Client: The target is cysteine proteinase inhibitor 2 from Arabidopsis thaliana: NPFRKSVVLGGKSGVPNIRTNREIQQLGRYCVEQFNQQAQNEQGNIGSIAKTDTAISNPLQFSRVVSAQKQVVAGLKYYLRIEVTQPNGSTRMFDSVVVIQPWLHSKQLLGFTPVVSPVY

The starting minibinder is: QDDDDVSFSKKEIKENVIAVGLEISEVIQDRLASGKSLDDKFINLIIKTMKNFMRVMKRQLKKALQ

Folding the sequences together gives this model.
């Protein structure tokens, strides 16, 4: 896919009304599903990091997207903060990066990493 | 599997026309710089991508103007 290069035309901007934005909530769900699929396969670039980090239990259950930013590339690049539930019932937050190019039928998960609270 | 999963604003449509145009130009230039030929397979990929892009952007513009 020669279109893996990213042409960035603008800065990040916030996406309003996240709770009721069905498109963004479905995008967040897709990111979690992709992460689960790649972690199960153990061959995904993102999955191997998540398996070794802070006792993450899969499969993760999507709860909601809590915030989002987007950026124009060739397509739209989204930066999502996603709340998930682990099998033991505990909740966690992940930061996800995904690029959407509908003309290629492509949703490309570029990053899915646990949020480490910067509480000090 | 179509553009129903993502909505583009009118501004984002304009910016994407520019961004995709620049990316296609860069893809062609990179192929020439690598010494590879512009064979039928490569040209057909470019044409298909442009056709799909225009189709999606026209649909998105129609939605944005409603």
């Amino acid at each position: 896919n020669p279109f893996r290069k990213s042409v960035v035309l603008g800065g990040k901007s916030g996406v309003p009304n996240i709770r009721t934005n069905r498109e963004i909530q479905q995008l967040g769900r897709y990111c979690v599903e992709q992460f689960n699929q790649q972690a199960q396969n153990e061959q995904g670039n993102i999955g191997s990091i998540a398996k070794t980090d802070t006792a993450i239990s899969n499969p993760l259950q999507f709860s909601r997207v809590v915030s989002a930013q987007k950026q124009v590339v060739a397509g739209l690049k989204y930066y999502l903060r996603i709340e998930v539930t682990q099998p033991n019932g505990s909740t966690r937050m992940f930061d996800s990066v995904v690029v959407i190019q509908p003309w290629l039928h492509s949703k490309q998960l570029l990053g899915f990493t646990p949020v480490v609270s910067p509480v000090y | 599997q179509d553009d129903d999963d993502v909505s583009f604003s009118k501004k984002e449509i304009k910016e994407n026309v520019i961004a995709v145009g620049l990316e296609i130009s860069e893809v062609i230039q990179d192929r020439l710089a690598s010494g590879k030929s512009l064979d039928d397979k490569f040209i057909n990929l470019i044409i298909k991508t442009m056709k799909n892009f225009m189709r999606v952007m026209k649909r998105q513009l129609k939605k944005a103007l409603q």

Consultant: All structures here, and all gains or losses in binding, are computed rather than measured.

Client: Are binder mutations N to S at position 16, I to D at position 18 and I to F at position 24 likely to strengthen binding?

Consultant: No, together they probably weaken it. In the binder's first helix, N16 hydrogen-bonds to the backbone of target G75, and the shorter serine loses that bond. Binder I18 rests against target L9, which aspartate only grazes, while position 24 keeps touching target F3. Either loss could matter, but this variant cannot separate them.

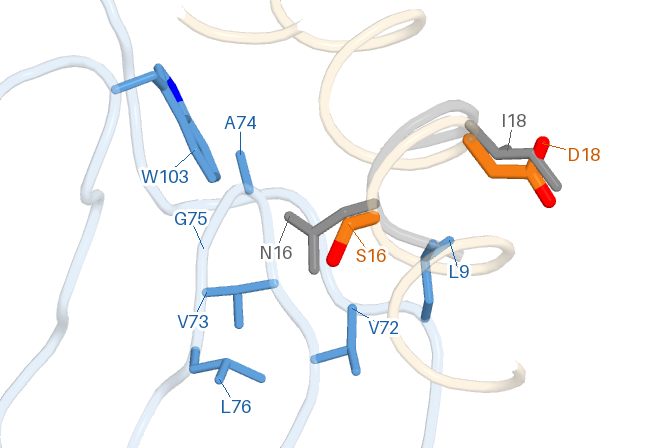
N to S at position 16 and I to D at position 18 near target L9 and G75, with old side chains gray, new ones orange and target residues blue. These views use one predicted model apiece and draw its polar contacts as dashes; the discussion ignores those that don't recur across predictions.

Client: How do F to L at position 8, V to I at position 27 and N to W at position 52 affect recognition of the target?

Consultant: Predicted recognition suffers badly. Originally, binder F8 lies against target L76 and P102, binder V27 against target P2 and F3, and binder N52 against target W103. The variant cannot be placed reliably on the target, so its contacts cannot tell us which mutation is responsible.

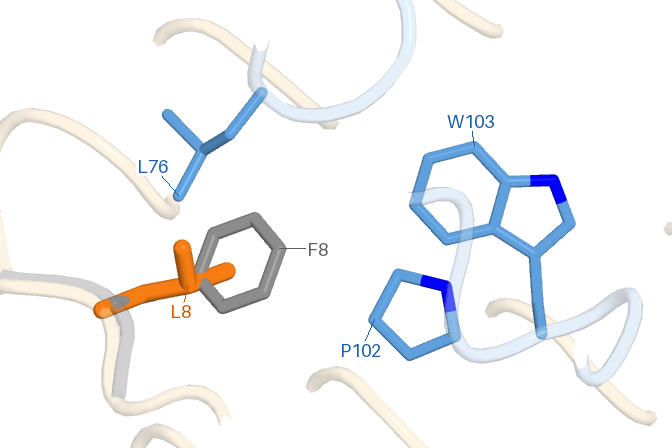
F to L at position 8, with target L76, P102 and W103.

Client: Say what S to Y at position 7 does to the interaction.

Consultant: It is predicted to loosen it. S7, in the binder's opening loop, hydrogen-bonds to target E23 through both backbone and side chain. Tyrosine loses these bonds and merely brushes target L76. Its bulky ring probably cannot reproduce serine's close fit to the carboxylate.

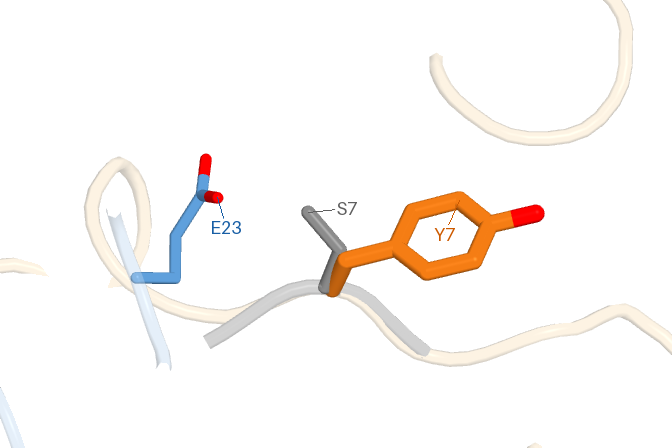
S to Y at position 7, with target E23.

Client: Judge the variant with F to V at position 53: does binding drop?

Consultant: Yes, predicted binding drops. F53, in the binder's second helix, sits against target W103. Valine still reaches that tryptophan, but presumably covers it less well than an aromatic ring does, and it is less suited to a helix.

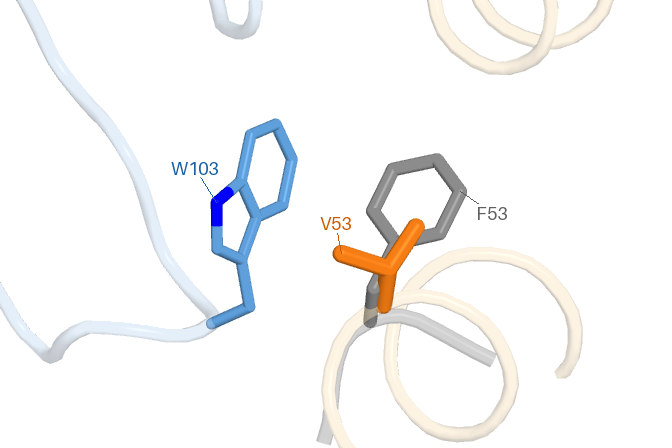
F to V at position 53, with target W103.

Client: Is E to P at position 26 likely to strengthen binding?

Consultant: No, it probably weakens it. Binder E26 only skims target K5 and V7, and proline makes no lasting contact. Nearby, binder E23 and V27 both lose target F3, and V27 also loses target P2. Proline lacks a backbone hydrogen-bond donor and may distort this stretch of the first helix.

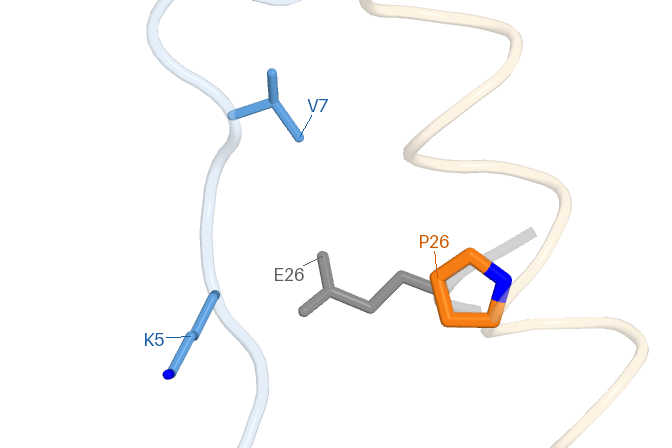
E to P at position 26, with target K5 and V7.

Client: Help me understand how S to R at position 7, V to A at position 27 and N to M at position 52 affect recognition.

Consultant: Predicted recognition looks essentially the same. Arginine replaces serine's hydrogen bonds to target E23 with a salt bridge, alanine gives up target P2 and F3, and methionine stays against target W103. Unlike tyrosine, arginine keeps the glutamate engaged, though gains and losses could be cancelling here.

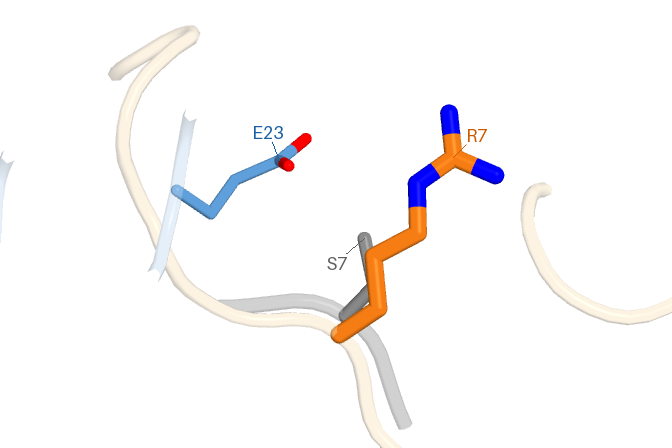
S to R at position 7, with target E23.

Client: What does L to W at position 22 do to the interaction?

Consultant: Nothing notable; the modelled interaction holds. Binder L22 touches target V7. Tryptophan keeps that contact, reaches target R4 and K5, and hydrogen-bonds to the K5 backbone. However, binder I18 and A19 lose target L9, which may offset the gain. The starting sequence remains the best design so far.

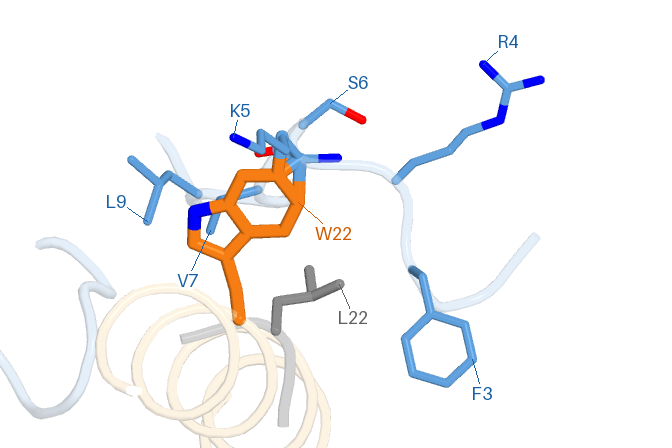
L to W at position 22, with target R4, K5, V7 and L9.

Client: With E to Q at position 23 of the binder, does binding drop?

Consultant: No, predicted binding climbs, and this becomes the best design so far. The glutamate lies against target F3 and V7. Glutamine touches target F3 and A74 and hydrogen-bonds to the backbone of target F3 and K5. The likely advantage is that its amide can donate hydrogen bonds to backbone carbonyls, which a carboxylate cannot, while bringing no charge to a hydrophobic patch.

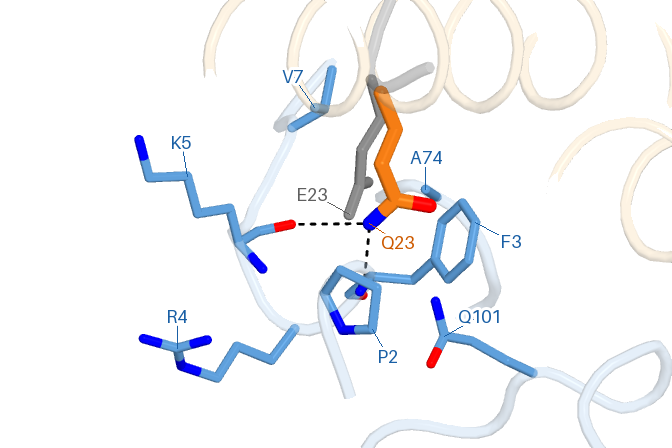
E to Q at position 23, with target F3, K5 and A74.

Client: Is adding E to L at position 15 likely to strengthen binding?

Consultant: Yes, likely, and it is carried forward alongside binder Q23. Both side chains reach from the first helix to target V72, so the contacts alone do not explain the gain. Plausibly, leucine is a better partner for a nonpolar valine than a charged glutamate is.

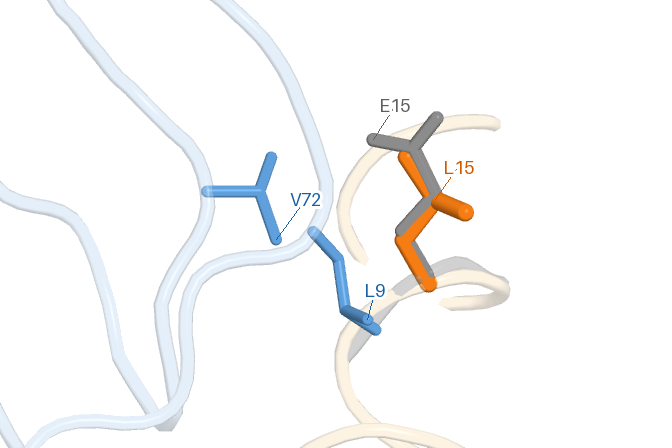
E to L at position 15, with target L9 and V72.

Client: I wonder how recognition responds to V to M at position 20, Q to N at position 23 and N to L at position 52.

Consultant: It is predicted to suffer against the best design so far. Binder N23 keeps the bond to target K5 but loses both the bond and the packing with target F3. Methionine trades target A74 for F3, and both it and leucine retain target W103. Asparagine's shorter reach is a reasonable suspect, although it is not isolated here.

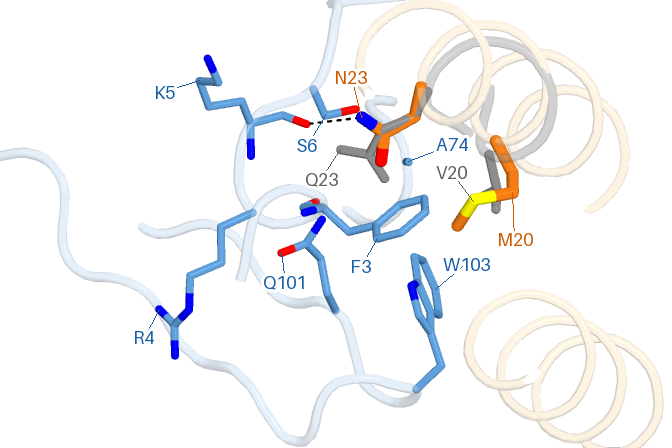
Q to N at position 23 and V to M at position 20, with target F3, K5, A74 and W103.

Client: Say what V to I at position 6, S to K at position 25 and M to F at position 54 do to the interaction.

Consultant: They tighten it slightly in the prediction, and all three join the best design so far. Isoleucine keeps valine's contacts with target E23 and Y78 and adds target I100, which binder F8 now also reaches. Binder positions 25 and 54 have no consistent target contact before or after. Fuller packing by the loop may explain the gain, but the helix mutations could contribute indirectly.

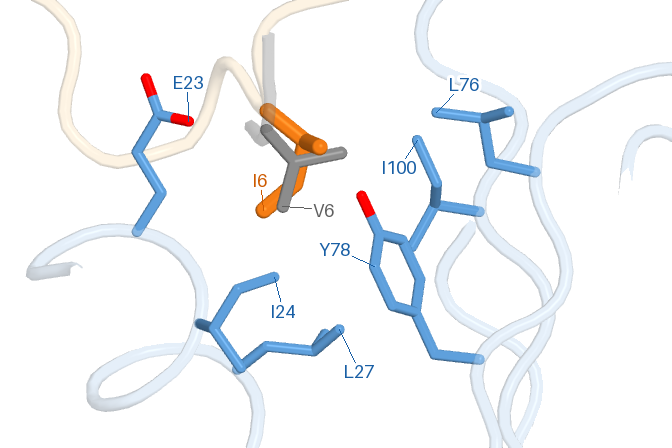
V to I at position 6, with target E23, Y78 and I100.

Client: Judge D to S at position 30: does binding drop?

Consultant: No, predicted binding holds steady, and the mutation is not kept. Binder D30 forms a salt bridge with target K5. Serine loses it, but binder E26, a helical turn away, pairs with the same lysine and may compensate.

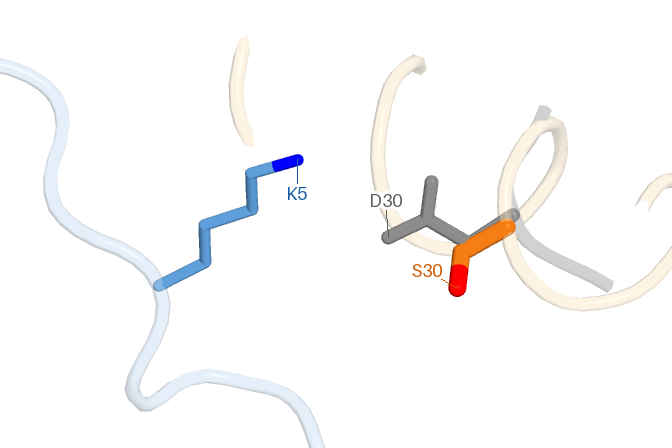
D to S at position 30, with target K5.

Client: Is N to Q at position 16 likely to strengthen binding?

Consultant: No, it probably weakens it. Glutamine retains the bond to the backbone of target G75 and adds one to target V73. Yet binder F8 loses target I100 and W103, and binder E12 no longer packs against target K70. The longer side chain may shift its neighbours at a cost that the extra bond does not repay.

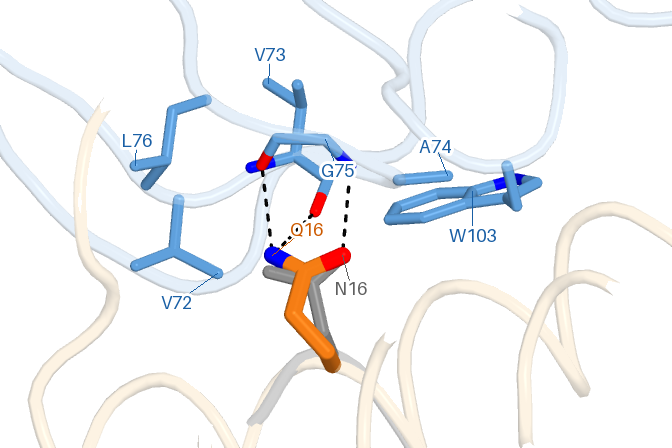
N to Q at position 16, with target V73 and G75.

Client: What is the effect of I to K at position 6 on recognition?

Consultant: Recognition is expected to suffer. Isoleucine nestles against target E23, Y78 and I100, whereas lysine only grazes E23, despite their opposite charges. Binder F8 also loses target I100 and W103. This spot appears to prefer a branched hydrophobic side chain to a flexible, charged one.

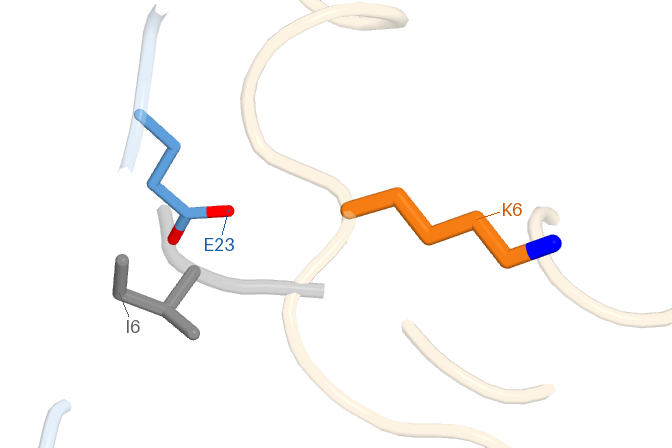
I to K at position 6 beside target E23, with the old binder laid onto the new pose.

Client: Say what F to W at position 8 does to the interaction.

Consultant: Nothing notable in the prediction, so phenylalanine stays. Tryptophan keeps target L76, P102 and W103 and exchanges I100 for G75. Either aromatic ring seems able to cover this patch.

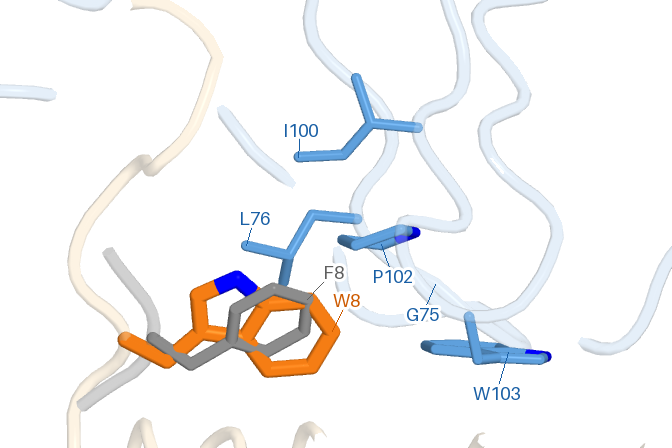
F to W at position 8, with target G75, L76, I100, P102 and W103.

Client: Does binding drop with V to W at position 20?

Consultant: No, computed binding holds steady, and valine stays. Binder V20 touches target A74 and W103, while tryptophan keeps only W103. Binder Q23 gains a hydrogen bond to target Q101 as binder F8 loses target I100 and W103, suggesting that the interface adjusts to the bulk without net benefit.

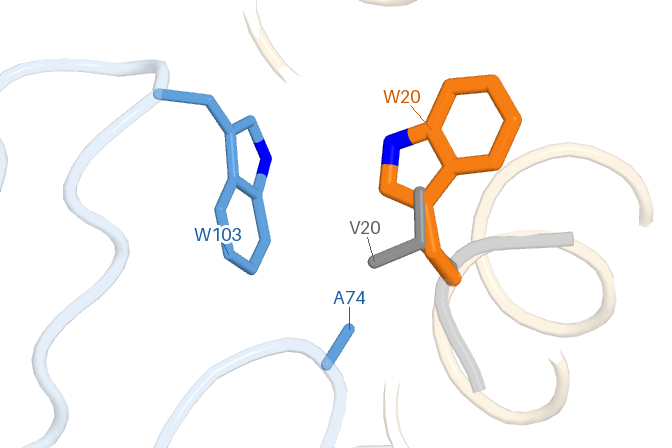
V to W at position 20, with target A74 and W103.

Client: Is L to N at position 22 likely to strengthen binding?

Consultant: No, it is probably neutral, and leucine stays. Asparagine all but loses leucine's contact with target V7, while binder Q1 and D2 gain hydrogen bonds to target H105. Since tryptophan here also changes little, this position seems tolerant.

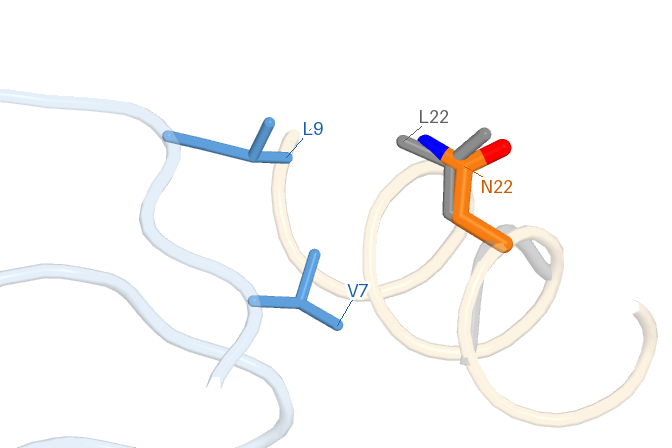
L to N at position 22, with target V7 and L9.

Client: How do S to Y at position 7, A to H at position 19 and V to H at position 27 affect recognition?

Consultant: Predicted recognition suffers greatly. Tyrosine again forfeits the hydrogen bonds to target E23. Binder A19 touches target L9 and A74, whereas histidine there meets V72, V73 and A74, and binder H27 loses target P2 and F3. The tyrosine is unfavourable alone in the starting design, so it probably contributes; the histidines' share is unclear.

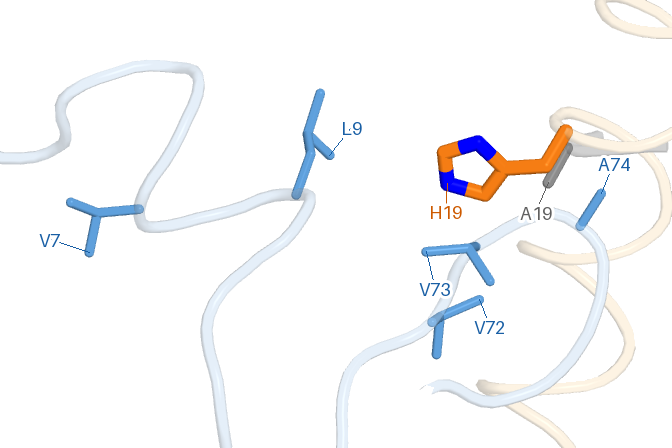
A to H at position 19, with target L9, V72, V73 and A74.

Client: Which design is best overall?

Consultant: The one combining V to I at position 6, E to L at position 15, E to Q at position 23, S to K at position 25 and M to F at position 54. It is predicted to be far better than the start, with a confidently modelled interface.

Its sequence is: QDDDDISFSKKEIKLNVIAVGLQIKEVIQDRLASGKSLDDKFINLIIKTMKNFFRVMKRQLKKALQ

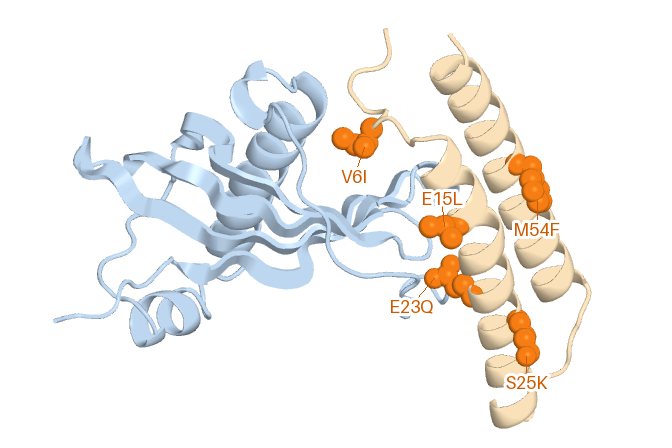
The whole final complex, with the target pale blue, the binder pale orange and side chains that differ from the start as orange spheres.

Client: What does this target want from a binder?

Consultant: The predictions favor hydrophobic packing combined with well-placed hydrogen bonds. In the binder's loop, that means a branched nonpolar residue at position 6 for target Y78 and I100, serine at 7 (or possibly arginine) for target E23, and an aromatic ring at 8 for target L76, P102 and W103.

In the first helix, they favor leucine at 15 against target V72, asparagine at 16 for the backbone of target G75, and glutamine at 23 for the backbone of target F3 and K5. Valine at 27 covers target P2 and F3, though its contribution is never isolated. In the second helix, phenylalanine is preferred to valine at 53, against target W103. Binder positions 20, 22 and 30 look more forgiving.

The predictions argue against lysine at binder position 6, tyrosine at 7, glutamate at 15 or 23, and proline at 26. They also discourage changing the reach of the amides at 16 and, less certainly, 23, where side-chain length appears to matter along with the ability to form hydrogen bonds.